The target was an Lrp/AsnC family transcriptional regulator from Paracoccus.

Target sequence: MPDMSDRRILRHLLADPDASNAVLARRAGVTTASLWRRLERMREAGVIPAIQNRVDWRALGWEVEVSLRFTLDKTDPRAFDEFIAAAREVPEVTEIQTFLGSVDLRLSVIARDMAHWQQIYRARILTLPHVSDSDALMLVSTIKDSAELAL

Starting minibinder sequence: DRELWLLVRGDIAYFELGDQSVAIPPRVFDDLDRVFEALRRTFPDVPAAELARVARESREFIRSLRQ

Folding the sequences together gives this model.
């Protein structure tokens, strides 16, 4: 549950999404260190609305976009740290998210085409440590609803 | 805009668009005509040409995971 400081941070962030962290911390009455921890917690909990800065990867020539969900073998307490360290070494991984629940992590992966995806998958993804289970999601179509302007 | 997602879990392919979904078992998935017809029945407001492309691309993706 967001506390009063978290709510102040959210108000100021929504009012000025471009404010620096130093400015946002000052306005919310918290230290910069506290701001970073609170923002990270709220993002992980899904409380923070994403600032919309999504890259159109297809427009830049990246034809394949895959979301991979992983469950790790957590008998080694370093499983998360070792997985994340390995995933950070993969240039085509654009995002790493952690969760509490049945899914432990999600990776966003881009590739030029299906052949490139296959190379990345075999060489880099299948070699990630501590994986006990995985699911693959691919965006296969964006259905453009009618772009009717309600004037 | 709505996003049509392919989820591959084990040997089963799940196609999801909003509240609508269909599961395609492995014995069917390499049969593009059967996949296409299942997609048409489940997503009738998606253009048929797009669903045909989706069926082909999805088969290629699933095959990539098996290699």
């Amino acid at each position: 549950m967001p506390d009063m400081s978290d709510r102040r941070i959210l108000r100021h962030l929504l009012a000025d999404p471009d404010a620096s962290n130093a400015v946002l911390a000052r306005r919310a009455g918290v230290t910069t260190a506290s701001l970073w921890r609170r923002l990270e917690r709220m993002r992980e909990a899904g409380v923070i609305p994403a600032i919309q800065n999504r890259v159109d990867w297809r427009a830049l020539g990246w034809e394949v976009e895959v979301s991979l969900r992983f469950t790790l073998d957590k008998t080694d307490p370093r499983a998360f740290d070792e997985f994340i360290a390995a995933a950070r070494e993969v240039p085509e991984v654009t995002e790493i998210q952690t969760f509490l629940g049945s899914v432990d992590l999600r990776l966003s992966v881009i590739a030029r085409d299906m052949a490139h995806w296959q190379q990345i998958y075999r060489a880099r993804i299948l070699t990630l440590p501590h994986v006990s289970d995985s699911d693959a999601l691919m965006l296969v179509s964006t259905i453009k609803d009618s772009a009717e302007l309600a004037l | 805009d709505r996003e049509l997602w392919l989820l591959v879990r084990g040997d089963i392919a799940y196609f999801e668009l909003g509240d609508q979904s269909v599961a395609i078992p492995p014995r069917v998935f390499d049969d593009l005509d059967r996949v296409f017809e299942a997609l048409r029945r489940t997503f009738p407001d998606v253009p048929a040409a797009e669903l045909a492309r989706v069926a082909r691309e999805s088969r290629e993706f699933i095959r990539s995971l098996r290699q």

All structures and binding changes described here were predicted computationally, not measured in the laboratory.

The first variant carried R9->I and R53->Q. Binder R9, on the first strand, had formed a salt bridge with target D135, while R53, on the third helix, had hydrogen-bonded to the backbone of target V140. The pair was predicted to be deleterious, and the starting design remained the running best. I9 still touched D135 but could not pair with its charge, and Q53 made no lasting contact. Either lost polar interaction may have been responsible.

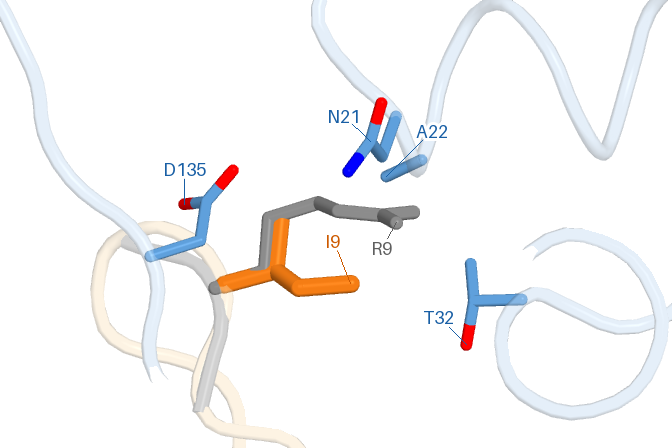
R9->I with target N21, A22, T32 and D135, the old binder superposed on the new pose; in close-ups, old side chains are gray, new ones orange and target residues blue. These views use one predicted model apiece and draw its polar contacts as dashes; the discussion ignores those that don't recur across predictions.

The second variant combined L7->R, at a strand position that lay against target L137, with V54->I, at a helix position resting on target V140. It was predicted to be beneficial and became the running best. R7 kept the L137 contact and added a salt bridge to target D135, despite the nearby positive charge of target R69. I54 stayed on V140. Arginine plausibly suited this site by offering both a hydrocarbon stem and a charged tip, although the larger isoleucine may have shared the credit.

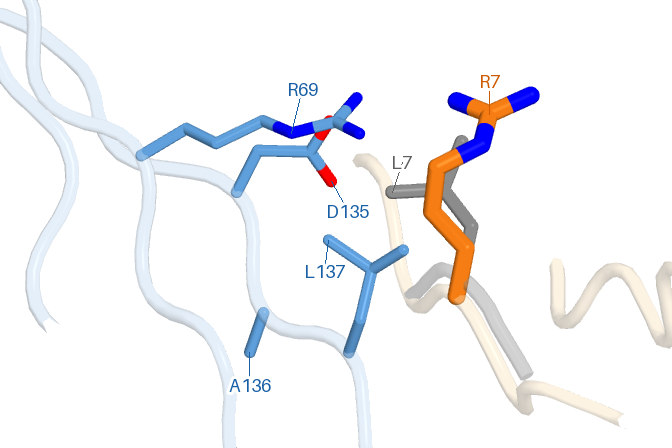
L7->R with target R69, D135, A136 and L137.

Next came I54->L, at the contact with target V140, and Q67->Y, at a terminal residue that only grazed target R122. The prediction was strongly deleterious, and both were discarded. No reliable bound arrangement emerged, so neither the altered branching at 54 nor the bulky ring at 67 could be singled out.

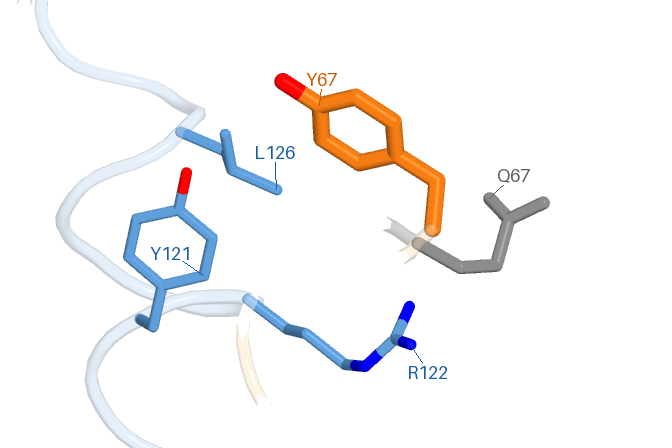
Q67->Y with target Y121, R122 and L126.

R7->K and L65->A altered the binder's salt bridge to target D135 and its helical contact with target Y121 and A136. Together they were predicted to be highly deleterious, and the complex could not be placed with confidence. Lysine retained the charge but lacked arginine's broad hydrogen-bonding group, while alanine removed most of a hydrophobic side chain; either might have mattered.

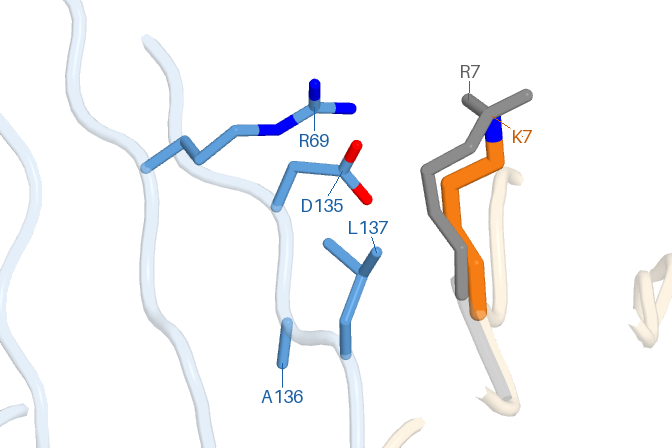
R7->K with target R69, D135, A136 and L137.

The fifth variant lengthened the binder's first residue, which touched target T142 and K144, through D1->E, and restored the original side chain over target V140 through I54->V. A deleterious effect was predicted, leaving the running best unchanged. E1 retained T142 but lost K144, and V54 still met V140. The result was compatible with a preference for isoleucine at 54, but the lost terminal contact could equally have explained it.

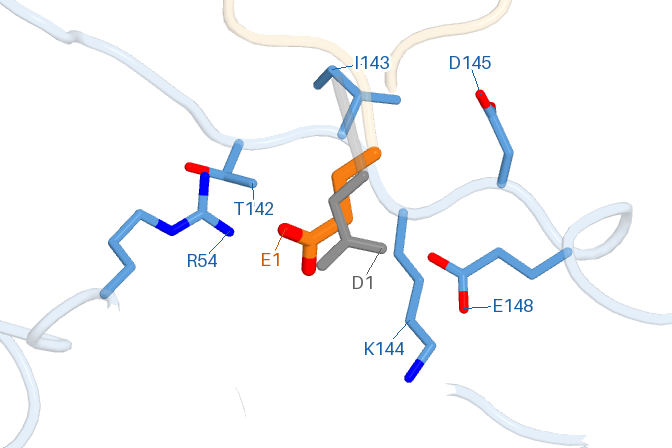
D1->E with target R54, T142, I143, K144, D145 and E148.

R2->K was then paired with Q20->R. Binder R2 had made a backbone hydrogen bond with target I143 and, in the starting design, a salt bridge with D145; Q20, on the third strand, had no persistent target contact. This variant was predicted to be beneficial, and both mutations were carried forward. K2 preserved the backbone bond without a salt bridge, and R20 stayed clear of the target. The contacts did not explain the gain.

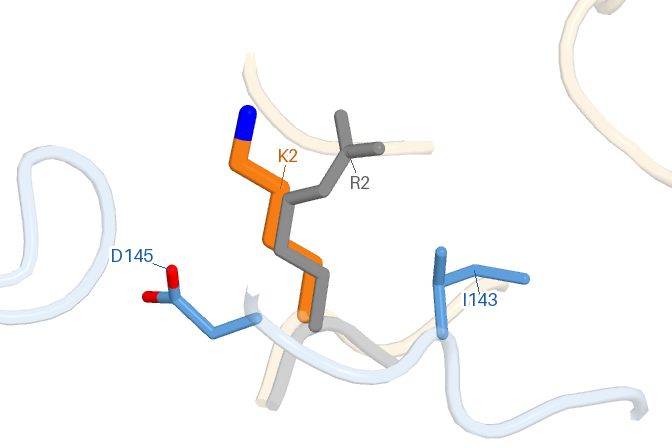
R2->K with target I143 and D145.

The seventh variant introduced L4->Q and E50->K. Binder L4 had lain against target V140 and S141 and bonded to their backbone, while E50, on the third helix, had hydrogen-bonded to S141. The combination was predicted to be severely deleterious and gave no trustworthy binding geometry. Glutamine may have been too polar beside V140, or the charge reversal at 50 may have disrupted the bond to S141.

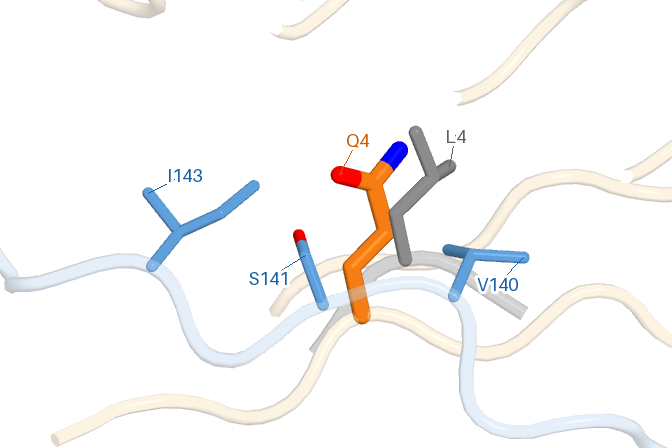
L4->Q with target V140, S141 and I143.

L6->I and I54->F changed a strand residue whose backbone paired with target M138 and the helix residue over target V140. These too were predicted to be strongly deleterious, with the binder's position left uncertain. Isoleucine normally suits a strand, so crowding by phenylalanine was an attractive explanation, though neither mutation was tested alone.

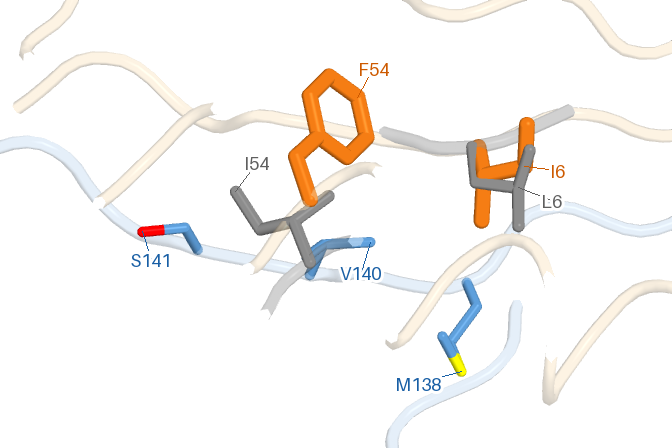
L6->I and I54->F with target M138, V140 and S141.

In the ninth variant, L6->K and R7->I replaced the adjacent binder residues that paired with target M138 and reached target D135 and L137. A large deleterious effect was predicted, and no dependable complex was obtained. Isoleucine could not supply the salt bridge, and lysine brought a charge near the hydrophobic M138 and V140, offering two possible causes.

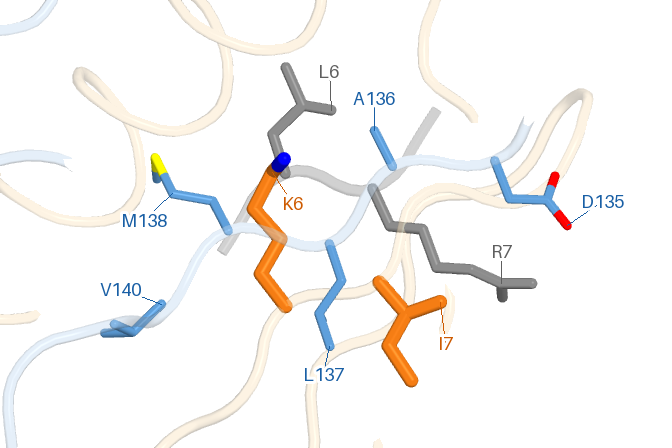
R7->I and L6->K with target D135, A136, L137, M138 and V140.

D1->N and I54->E followed. In the running best, binder D1 lay along target T142, I143 and K144, bonded to the D145 backbone and sat near the like-charged E148; I54 covered target V140. The pair was predicted to be highly deleterious, again without a credible binding mode. Asparagine might have eased the repulsion, but placing a carboxylate against valine probably cost more.

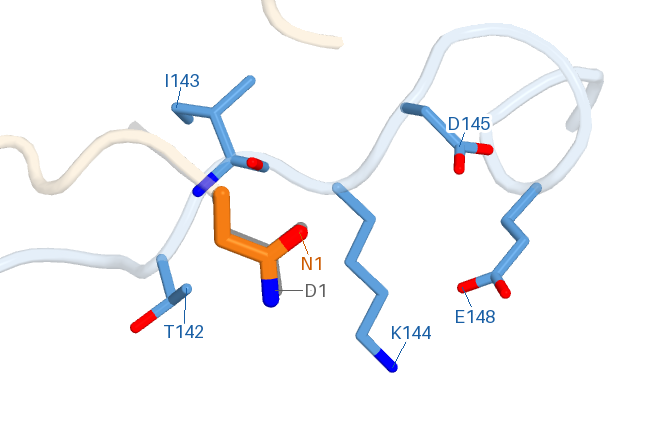
D1->N with target T142, I143, K144, D145 and E148.

The eleventh variant, E50->L with R53->K, changed the binder helix residues that hydrogen-bonded to target S141 and to the V140 backbone, the second of them close to positively charged target R58. It was predicted to be strongly deleterious, and its placement was unresolved. A leucine side chain could not hydrogen-bond, and the shorter lysine may not have reproduced arginine's reach.

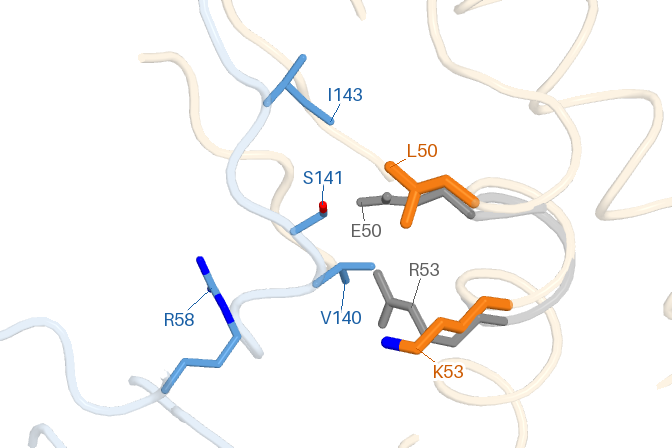
E50->L and R53->K with target R58, V140, S141 and I143.

K2->R and R7->L restored two starting residues, at the backbone bond to target I143 and the salt bridge to target D135. The double reversion was predicted to be very deleterious. R2 regained its salt bridge with target D145, whereas L7 touched only L137, and binder R9 lost a salt bridge with target D133. The loss of charge pairing around D135 was a likely cause, in agreement with the second variant.

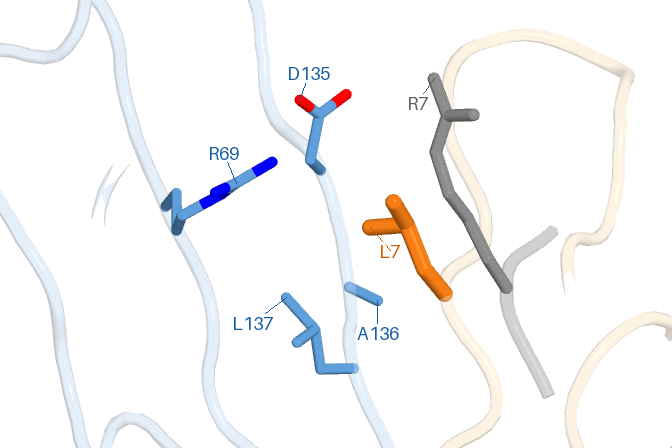
R7->L with target R69, D135, A136 and L137.

E3->K and V8->Q both fell on the first strand. Binder E3 had touched target L139 and formed a salt bridge with target R54, and V8 had bonded to the A136 backbone. The predicted effect was sharply deleterious. K3 kept L139 but lost the salt bridge, and Q8 only brushed D135 and A136 without the backbone bond. Both charge mismatch and frayed strand pairing could have contributed.

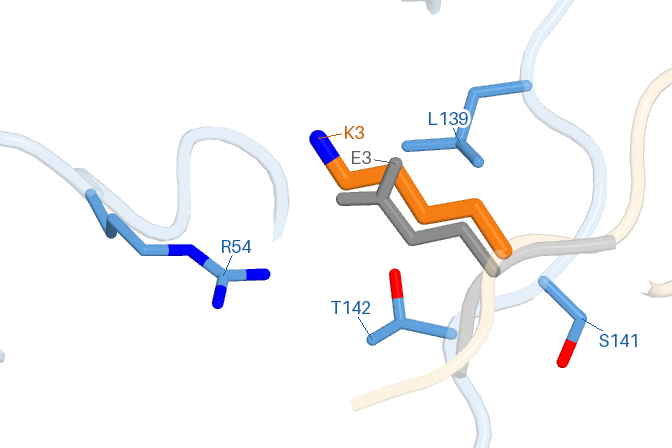
E3->K with target R54, L139, S141 and T142.

The fourteenth variant combined L6->V, at the backbone pairing with target M138, and R53->E, at the hydrogen bond to target V140. It was predicted to be strongly deleterious. V6 kept its backbone bond and even gained contacts with M138 and V140, but E53 held no stable contact, although its charge might have complemented target R58. Every replacement of R53 had now accompanied a decline, suggesting that its hydrogen bond mattered.

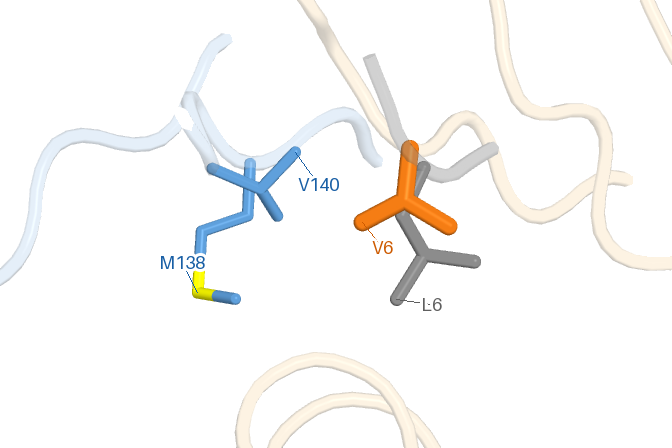
L6->V with target M138 and V140.

K2->R, P26->V, D45->E and E57->Y were introduced together. Binder K2 had bonded to the target I143 backbone, P26 in the first helix and D45 in a loop had no regular target contact, and E57 in the third helix had only skimmed target M114 and M138. The set was predicted to be beneficial and became the running best. Y57 settled against both methionines, R2 kept the backbone bond, and V26 and E45 stayed off the interface, while binder R9 lost its salt bridge with target D133. An aromatic ring plausibly suited the methionines better than a carboxylate, although this mutation was not isolated.

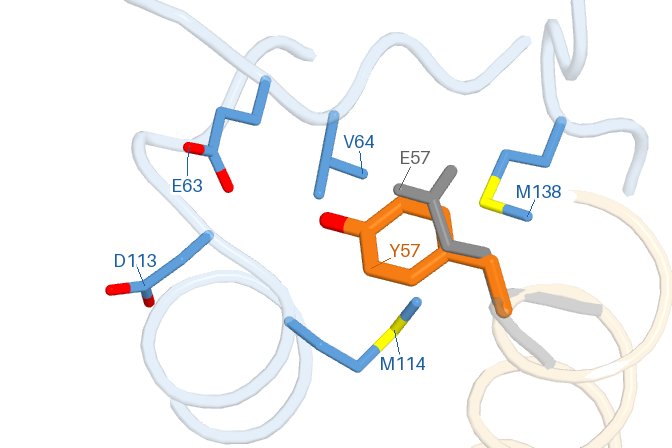
E57->Y with target E63, V64, D113, M114 and M138.

E60->M and F61->M lay further along that helix. Binder E60 had touched target M114, while F61 had nestled among target V66, M114, W117, A136, L137 and M138. The pair was predicted to be highly deleterious and was not kept. M60 still met M114, but M61 lost V66, A136 and L137, and binder Y57 slipped from M138. Flexible methionine probably filled this hydrophobic pocket less well than the phenyl ring.

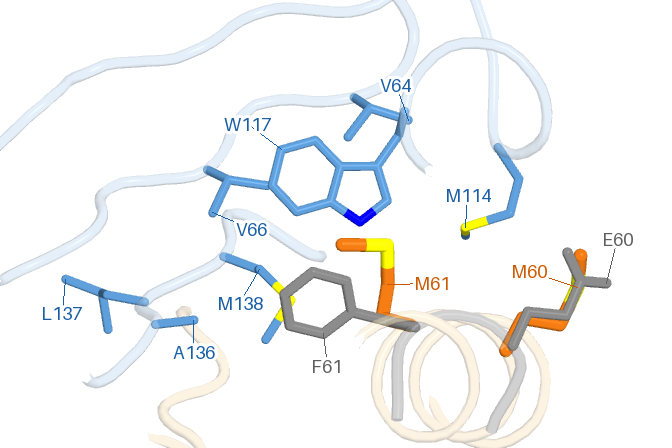
F61->M and E60->M with target V64, V66, M114, W117, A136, L137 and M138.

The overall best was the fifteenth variant, which differed from the start by L7->R, Q20->R, P26->V, D45->E, V54->I and E57->Y. It was predicted to bind far better than the starting design, with a confidently modelled interface.

Final sequence: DRELWLRVRGDIAYFELGDRSVAIPVRVFDDLDRVFEALRRTFPEVPAAELARIARYSREFIRSLRQ

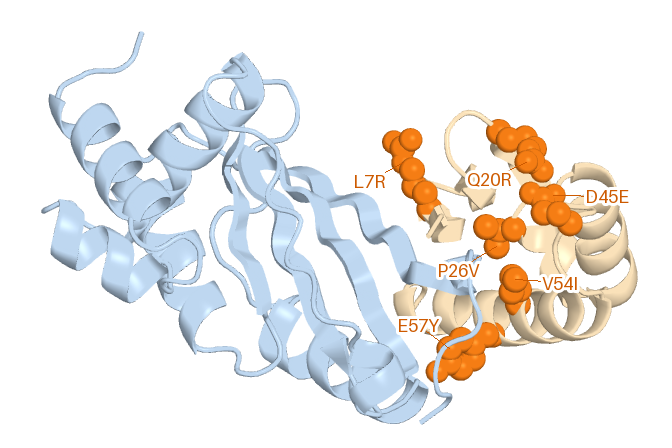
The final complex, with the target pale blue, the binder pale orange and side chains differing from the start as orange spheres.

Because mutations were always combined, the preferences at individual positions remained inferences. The predictions favored a binder strand pairing through the backbone of positions 2, 4, 6 and 8 with the target segment from A136 to I143. Along it, they favored leucine at 4 and 6, tryptophan at 5 across target L137 to L139, an acid at 3 near target R54, and arginine at 7 to span L137 and D135.

On the binder's third helix, they favored the hydrogen-bonding E50 and R53 beside target S141 and V140, isoleucine at 54 over V140, tyrosine at 57 against M114 and M138, phenylalanine at 61 in the pocket beside W117, and leucine at 65 against Y121. They argued against polar or charged residues at 4, 6, 8 and 54, charge reversals at 3, 50 and 53, and smaller side chains at 61 and 65. Even conservative exchanges, such as lysine for arginine at 7 or 53 and leucine for isoleucine at 54, appeared only in variants predicted to be strongly deleterious.